# Tuning a nanobody against the sporulation protein YqfC

The surface this nanobody covers on YqfC, a sporulation protein from Bacillota, consists of two stretches of β-strand and the loops beside them. It offers exposed backbone for hydrogen bonding, a tyrosine among aliphatic side chains, and several acidic residues. Every structure and every change in binding described here comes from computer prediction, with no laboratory measurement.

The target sequence: MRKTKREKLAELFEMPKEVVLDTPKVTIYNNNQLCIENHGGIIEYTDEHISLKTIEKTISINGKNLELRVITDIDVQIEGEISKIEWGN

The starting nanobody: QVKLEESGGGSVQTGGSLRLTCAASGRTSSITATGWFRQAPGKEREFVSGILGNGLGKGYADSVKGRFTISRDNAKNTVDLQMNSLKPEDTAIYYCAATTSSRIRMRLDGFDYWGQGTQVTVSS

Structure prediction before any mutation:
Amino acid sequence: MRKTKREKLAELFEMPKEVVLDTPKVTIYNNNQLCIENHGGIIEYTDEHISLKTIEKTISINGKNLELRVITDIDVQIEGEISKIEWGN
Amino acid sequence: QVKLEESGGGSVQTGGSLRLTCAASGRTSSITATGWFRQAPGKEREFVSGILGNGLGKGYADSVKGRFTISRDNAKNTVDLQMNSLKPEDTAIYYCAATTSSRIRMRLDGFDYWGQGTQVTVSS
């Protein structure tokens, strides 16, 4: 598993990874897959709703049969029938 | 191998509280998510609540949201379900479940390891 620049930086300064966040990056593939980088933690997760904290706003995903793959502490892949993506508190 | 044991079930009256504990043993560091499911007589087993391995990401079925709280103790390898404001419709056998998959699905088919269940009975 490849460490992110953020994880490497946190290790260098002996800091928790959570305190070194950058702007979230969302990549959308069709209507059935998205990747979220630089999230600040998953807040809620069911098979119809996933929400994630970021340095800026909460990202909320609604859909059906959602599947979450944790790639790193701050990067995830979400698959399923994605119907809505929102930014907001 | 992951083994799960539930405890804390019992009988209470409507409005009461119970705390369920799921103790995990074996390859517990491989667990990516733990969930609670329940099965009432004559019904299918249903999702109640789930928690990711880091203890932050949590989910609740709509029927228990606001009344139940899931939490994780990494040092003890336990996951607890605090159940408040219990109703007769919460009566069921409650099962702890876990997965070690990197692909997490918070539903019945997403969990590979199961406890034997603990009975919760809520009387009027």
């Amino acid at each position: 598993m490849r460490k992110t620049k953020r994880e490497k930086l946190a290790e260098l300064f002996e800091m928790p990874k959570e305190v070194v966040l950058d702007t979230p990056k969302v990549t959308i593939y069709n209507n059935n897959q998205l990747c979220i980088e630089n999230h600040g933690g998953i807040i809620e997760y069911t098979d119809e709703h996933i929400s994630l904290k970021t340095i800026e706003k909460t990202i909320s995903i609604n859909g059906k049969n959602l599947e979450l793959r944790v790639i790193t502490d701050i990067d995830v892949q979400i698959e399923g029938e994605i119907s809505k993506i929102e930014w907001g508190n | 191998q992951v083994k799960l044991e539930e405890s804390g079930g019992g009988s209470v009256q409507t409005g009461g509280s119970l705390r369920l504990t799921c103790a995990a043993s074996g390859r517990t560091s491989s667990i990516t998510a733990t969930g609670w499911f329940r099965q009432a007589p004559g019904k299918e087993r249903e999702f109640v609540s789930g928690i990711l391995g880091n203890g932050l990401g949590k989910g609740y079925a709509d029927s228990v949201k606001g009344r139940f709280t899931i939490s994780r103790d990494n040092a003890k390898n336990t996951v607890d379900l605090q159940m408040n404001s219990l109703k007769p419709e919460d009566t069921a056998i409650y099962y702890c479940a876990a997965t070690t998959s990197s692909r997490i699905r918070m539903r019945l088919d997403g969990f590979d390891y199961w406890g034997q269940g603990t009975q919760v009975t809520v009387s009027s």

Residues are numbered sequentially along each chain, without an antibody numbering scheme.

In the starting model, the binder's CDR2 runs along target residues Ile42 to Tyr45. Its CDR3 reaches from the target's Tyr45 and Thr46 across to the stretch from Asn65 to Arg69, and its framework Lys65 forms a salt bridge with the target's Glu44. Each mutant is made from the baseline, the best design up to that point, and compared with it. All substitutions are in the binder.

## 1. p.Ile104Thr

With p.Ile104Thr in CDR3, the nanobody is predicted to bind better. Isoleucine here rests against the target's Tyr45, while its backbone hydrogen-bonds to Tyr45 and to the backbone of Leu68. Threonine keeps all of this, and its hydroxyl adds hydrogen bonds to Tyr45 and the Leu68 backbone. A compact, branched side chain that can also satisfy polar groups seems to suit the spot.

Elsewhere, the binder's Arg107 gains a salt bridge to the target's Asp47, while binder Leu52 and Gly57 lose contacts around target Ile42. Thr104 joins the baseline.

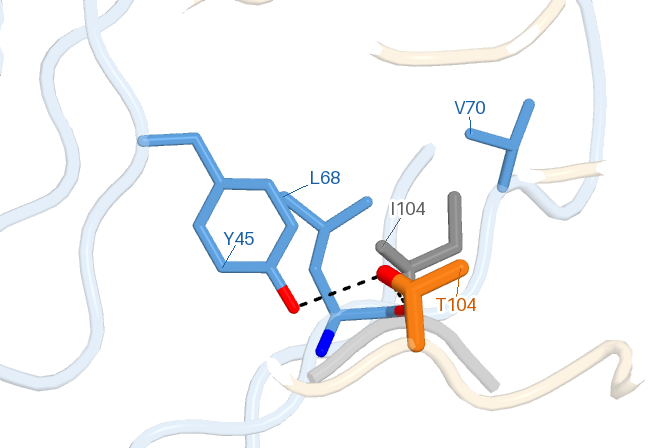
p.Ile104Thr beside target Tyr45, Leu68 and Val70, with the old side chain in gray, the new one in orange and target residues in blue. In every panel, a dashed line is a polar contact in that particular model; the text goes by what most predictions agree on, which may be fewer bonds.

## 2. p.Met106His

The CDR3 substitution p.Met106His is predicted to weaken binding sharply. Methionine lies against the target's Tyr45 and Thr46, and with histidine the complex can no longer be modelled reliably. A rigid, polar ring may be unable to follow a surface that a flexible, nonpolar chain can. Met106 stays.

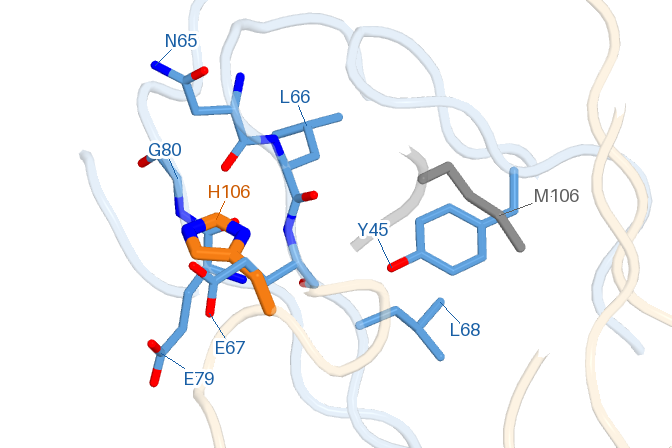
p.Met106His overlaid on the baseline pose, near target Tyr45 and Asn65 to Leu68.

## 3. p.Arg107Pro

Next in CDR3 comes p.Arg107Pro, which is predicted to bind far worse. Arginine forms salt bridges with the target's Asp47 and Glu67, touches Asn65 and hydrogen-bonds to the backbone of Leu66. The mutant has no dependable position on the target. Proline lacks both the charge and the reach for these interactions, and may also distort the loop. The baseline keeps arginine.

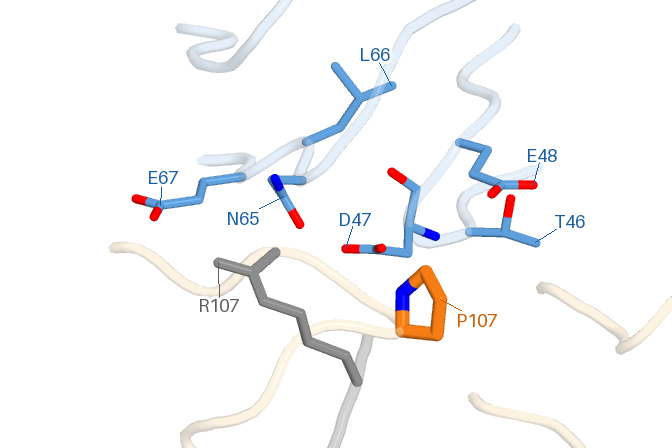
p.Arg107Pro overlaid on the baseline pose, with target Asp47, Asn65, Leu66 and Glu67.

## 4. p.Gly59Leu

In CDR2, p.Gly59Leu is predicted to weaken binding severely. The glycine only grazes the target's Glu44, Tyr45 and Thr46, yet leucine leaves the binding mode uncertain. Light contact need not mean spare room: a glycine can sit where a side chain would collide. Leucine is dropped.

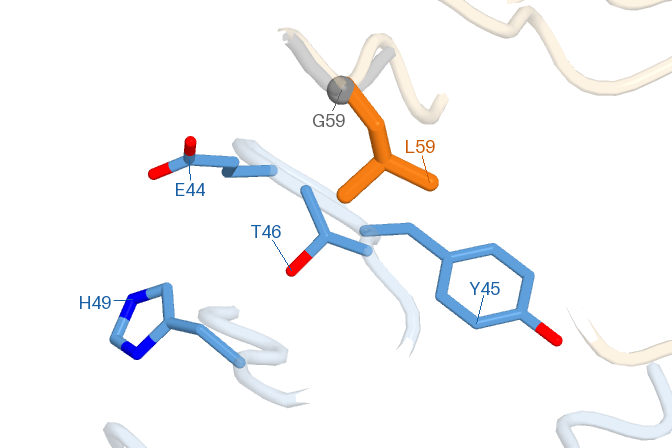
p.Gly59Leu overlaid on the baseline pose, facing target Glu44, Tyr45 and Thr46.

## 5. p.Thr104Arg

Carrying p.Thr104Arg, the nanobody is predicted to bind much worse. Threonine's hydrogen bonds link the target's Tyr45 and Leu68, and no convincing complex emerges with arginine. Both isoleucine and threonine are accommodated here, so the site probably needs something compact and cannot house a long, charged chain. Thr104 remains.

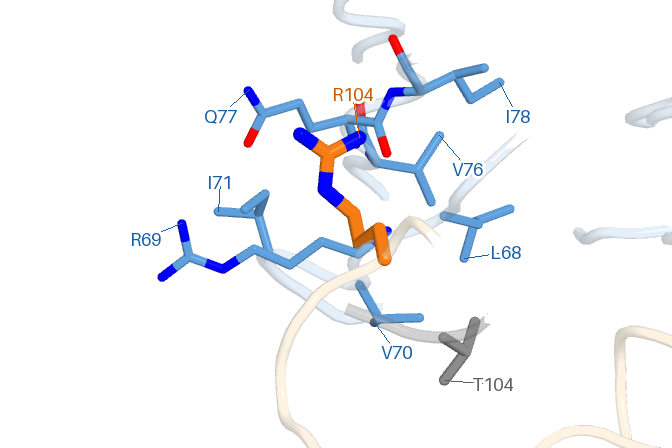
p.Thr104Arg overlaid on the baseline pose, near target Leu68, Arg69, Val70 and Ile71.

## 6. p.Ser102Asn

The p.Ser102Asn mutant is predicted to bind about as well as the baseline. This CDR3 serine sits at the fringe of the interface, brushing the target's Leu68, Arg69 and Val70, and asparagine does the same. Exchanging small polar residues here appears to matter little, and serine is retained.

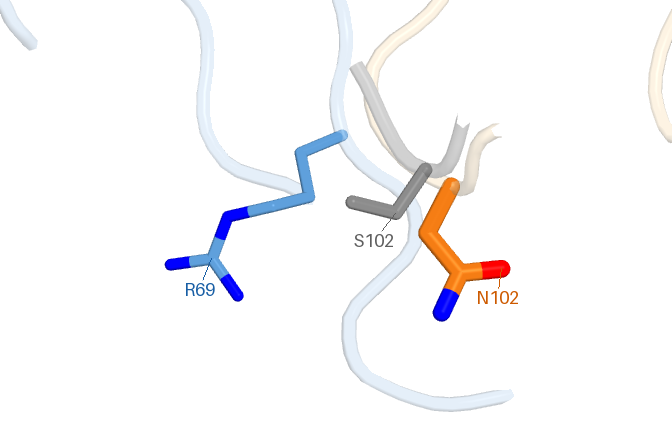
p.Ser102Asn next to target Arg69.

## 7. p.Gly59Tyr

For p.Gly59Tyr, the prediction is much weaker binding. Where glycine lies lightly over the target's Glu44 to Thr46, tyrosine prevents any trustworthy placement of the nanobody. As with leucine, the likely trouble is bulk in a place where the chains pass close together. Glycine stays.

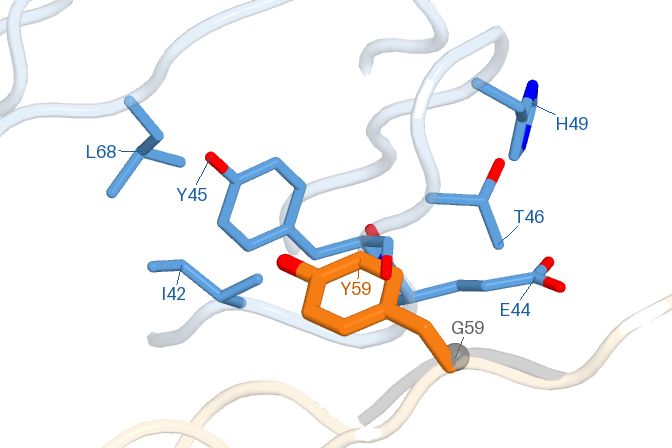
p.Gly59Tyr overlaid on the baseline pose, with target Glu44, Tyr45, Thr46 and His49.

## 8. p.Ser102Phe

Introducing p.Ser102Phe is predicted to weaken binding. Phenylalanine makes only glancing contact with the target's Leu68 and Arg69, and loses serine's faint touch on Val70. So small a difference does not really explain the decline, though a large hydrophobic ring with nowhere to bury itself may be a liability. Ser102 is kept.

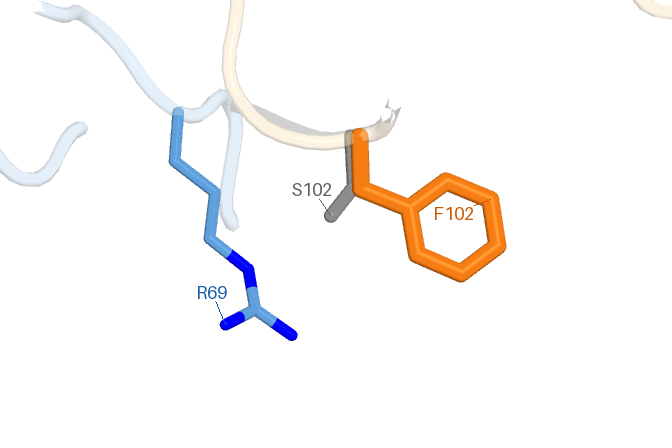
p.Ser102Phe next to target Arg69.

## 9. p.Lys58Pro

The CDR2 mutant p.Lys58Pro is predicted to bind far better. Lysine's contribution in the baseline is a main-chain hydrogen bond to the target's Tyr45, which proline preserves. Next door, the binder's Gly57 regains its backbone bond to the target's Ile42. Proline restricts backbone rotation, so it may hold CDR2 in a shape that matches the target strand.

The gain comes even though binder Arg107 loses its contacts with target Asp47 and the Leu66 backbone, which suggests that those are dispensable. Pro58 joins Thr104 in the baseline.

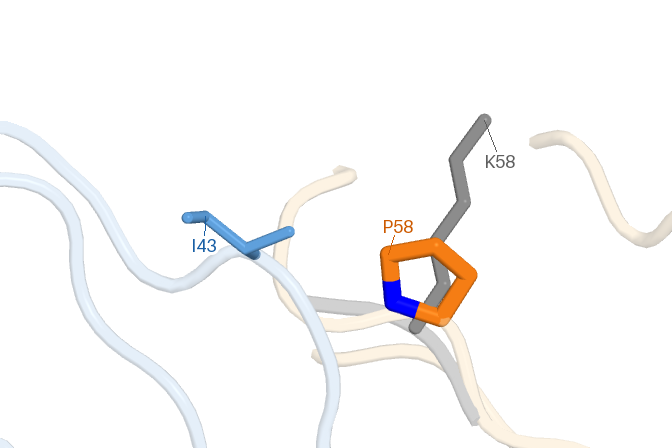
p.Lys58Pro beside target Ile43.

## 10. p.Gly59Ser

On the new baseline, p.Gly59Ser is predicted to weaken binding greatly. Serine adds very little bulk opposite the target's Glu44 to Thr46, but the modelled complex again becomes unreliable. Either there is no room for even a small side chain, or the loop needs a backbone conformation that only glycine adopts easily. The baseline is unchanged.

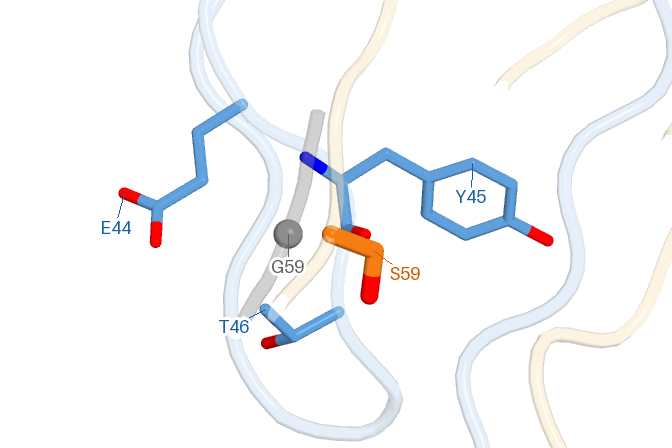
p.Gly59Ser facing target Glu44, Tyr45 and Thr46.

## 11. p.Pro58Ala + p.Arg107Ser

Together, p.Pro58Ala + p.Arg107Ser are predicted to weaken binding by a wide margin. Alanine keeps the backbone bond to the target's Tyr45, but the bond between binder Gly57 and target Ile42 disappears. Serine gives up arginine's contact with Asn65 and its salt bridge to Glu67, and only skims Asp47.

The binder's Arg105 picks up a salt bridge to Glu67, evidently without making up the loss. A looser CDR2 and a shorter side chain at 107 could each contribute, and this mutant cannot separate them. Neither substitution is carried forward.

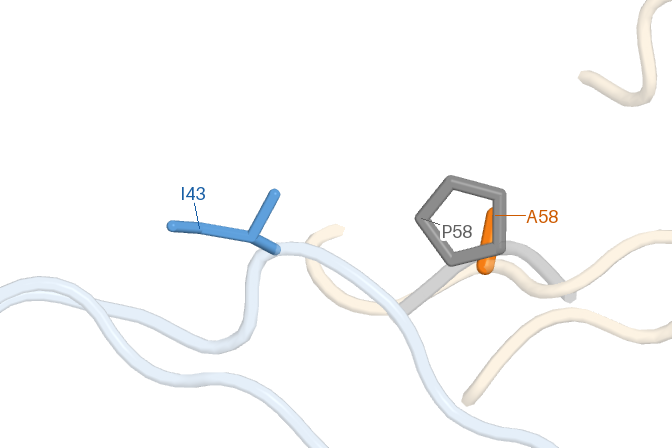
p.Pro58Ala beside target Ile43.

## 12. p.Gly59Pro

With p.Gly59Pro, the design is predicted to bind much worse. Glycine's close approach to the target's Glu44 to Thr46 gives way to a complex too uncertain to interpret. Proline adds bulk and restricts the backbone, so either explanation offered for serine could apply. What helps at position 58 does not transfer to its neighbor, and Gly59 stays.

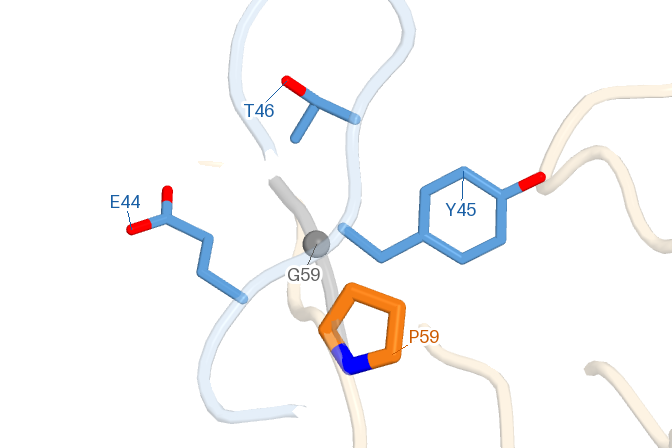
p.Gly59Pro facing target Glu44, Tyr45 and Thr46.

## 13. p.Met106Leu

The p.Met106Leu mutant is predicted to bind worse. Leucine still rests against the target's Tyr45 but loses methionine's contact with Thr46. The penalty is smaller than with histidine, which suggests that nonpolar character matters and that methionine's longer, unbranched chain supplies the better fit. Methionine is retained.

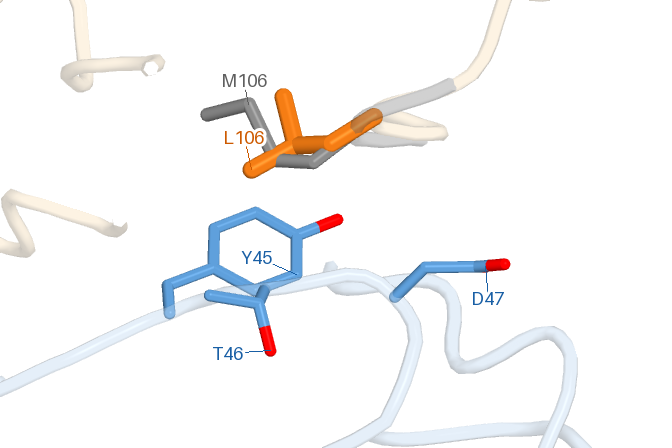
p.Met106Leu with target Tyr45, Thr46 and Asp47.

## 14. p.Leu52Ser

Making p.Leu52Ser in CDR2 is predicted to weaken binding drastically. In the baseline, leucine nestles against the target's Ile42 and Tyr45, and with serine the nanobody finds no well-defined position. A small polar residue would presumably leave this hydrophobic patch poorly covered. Leu52 stays.

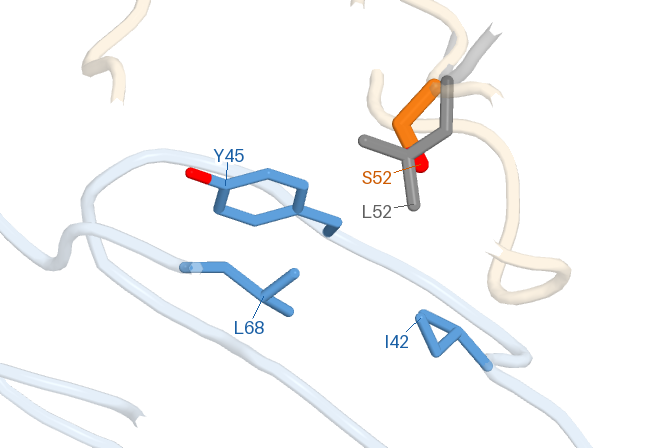
p.Leu52Ser overlaid on the baseline pose, with target Ile42, Tyr45 and Leu68.

## 15. p.Leu56Gln + p.Arg105Lys

The pair p.Leu56Gln + p.Arg105Lys is predicted to strengthen binding. In CDR2, leucine hardly reaches the target's Ile42, whereas glutamine lies against Gly41 and hydrogen-bonds to the Ile42 backbone. An amide is a natural partner for exposed main chain. In CDR3, lysine keeps arginine's positive charge and its contact with the target's Glu67.

The new contacts are at position 56, but neither substitution is tested alone, so the credit belongs to the pair. Both enter the baseline.

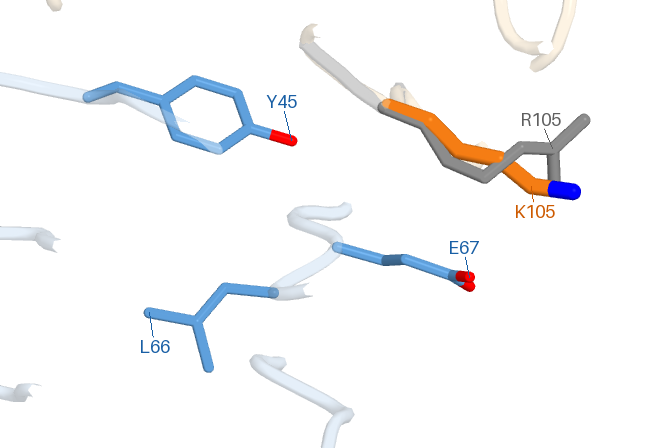
p.Arg105Lys with target Tyr45, Leu66 and Glu67.

## 16. p.Arg107Ile

A nanobody with p.Arg107Ile is predicted to bind far worse. Isoleucine touches the target's Asp47 but forfeits arginine's contact with Asn65 and its salt bridge to Glu67. The binder's Arg103 also loses contact with Glu67. Consistent with the proline and serine mutants, this acidic edge seems to call for a long, positively charged side chain. Arg107 remains.

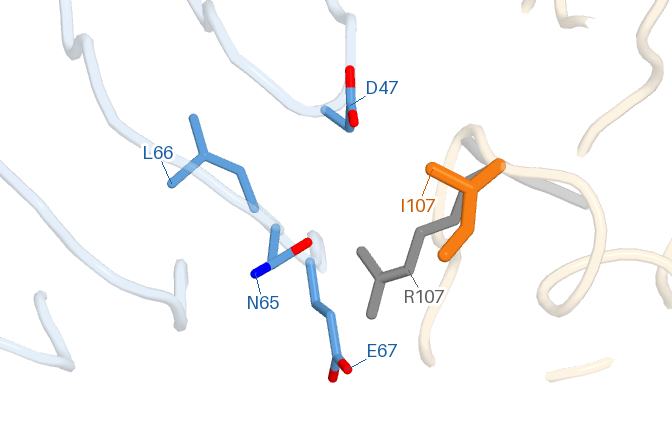
p.Arg107Ile with target Asp47, Asn65, Leu66 and Glu67.

## 17. p.Gly57Asp

The CDR2 substitution p.Gly57Asp is predicted to weaken binding heavily. Glycine pairs its backbone with that of the target's Ile42, and aspartate leaves no credible model of the complex. It may crowd that pairing, strain the loop or bring negative charge too near the target's Glu44. Glycine is kept.

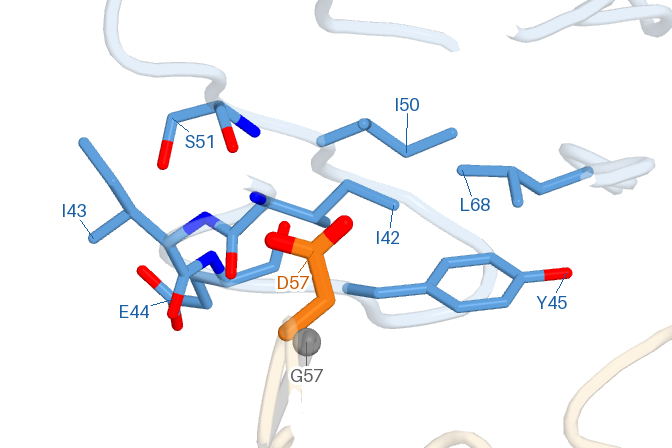
p.Gly57Asp overlaid on the baseline pose, near target Ile42 to Tyr45.

## What the predictions favor against YqfC

The best design overall is mutant 15, which carries p.Leu56Gln + p.Lys58Pro + p.Ile104Thr + p.Arg105Lys. It is predicted to bind far better than the starting nanobody, and its interface is modelled with confidence.

Its sequence: QVKLEESGGGSVQTGGSLRLTCAASGRTSSITATGWFRQAPGKEREFVSGILGNGQGPGYADSVKGRFTISRDNAKNTVDLQMNSLKPEDTAIYYCAATTSSRTKMRLDGFDYWGQGTQVTVSS

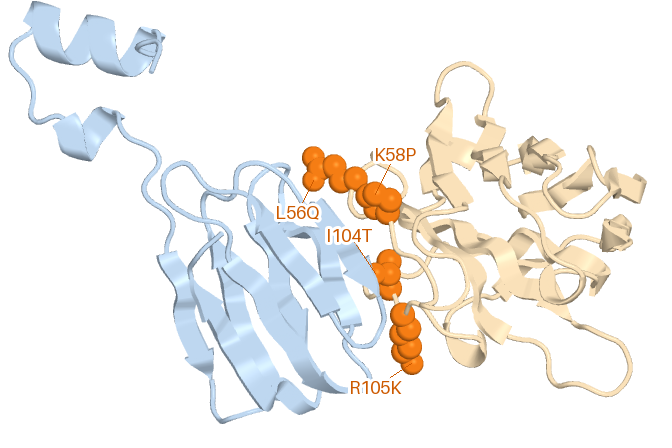
The whole final complex, with the target in pale blue, the binder in pale orange and the side chains that differ from the start as orange spheres.

The target's Tyr45 is the center of the modelled interface. The predictions favor surrounding it with a hydrophobic leucine at binder position 52, a flexible methionine at 106, and a compact threonine at 104 whose hydroxyl bonds to both Tyr45 and the Leu68 backbone.

Along the target's Gly41 to Tyr45, they favor close backbone pairing, with glycines at binder positions 57 and 59 flanking a proline at 58. Glutamine at 56 extends the hydrogen bonding, although its benefit is seen only together with Lys105.

Around the acidic rim, they favor long basic side chains, most clearly binder Arg107 reaching target Glu67. Binder Arg103 and Lys65 also form salt bridges, with target Glu79 and Glu44 respectively, but neither position is tested.

The changes to avoid, by these predictions, are replacing Gly57 or Gly59, putting polar residues at 52 or 106, shortening Met106, placing a long charged chain at 104, and removing the charge at 107. Position 102 accepts a small polar residue but fares worse with a bulky aromatic one.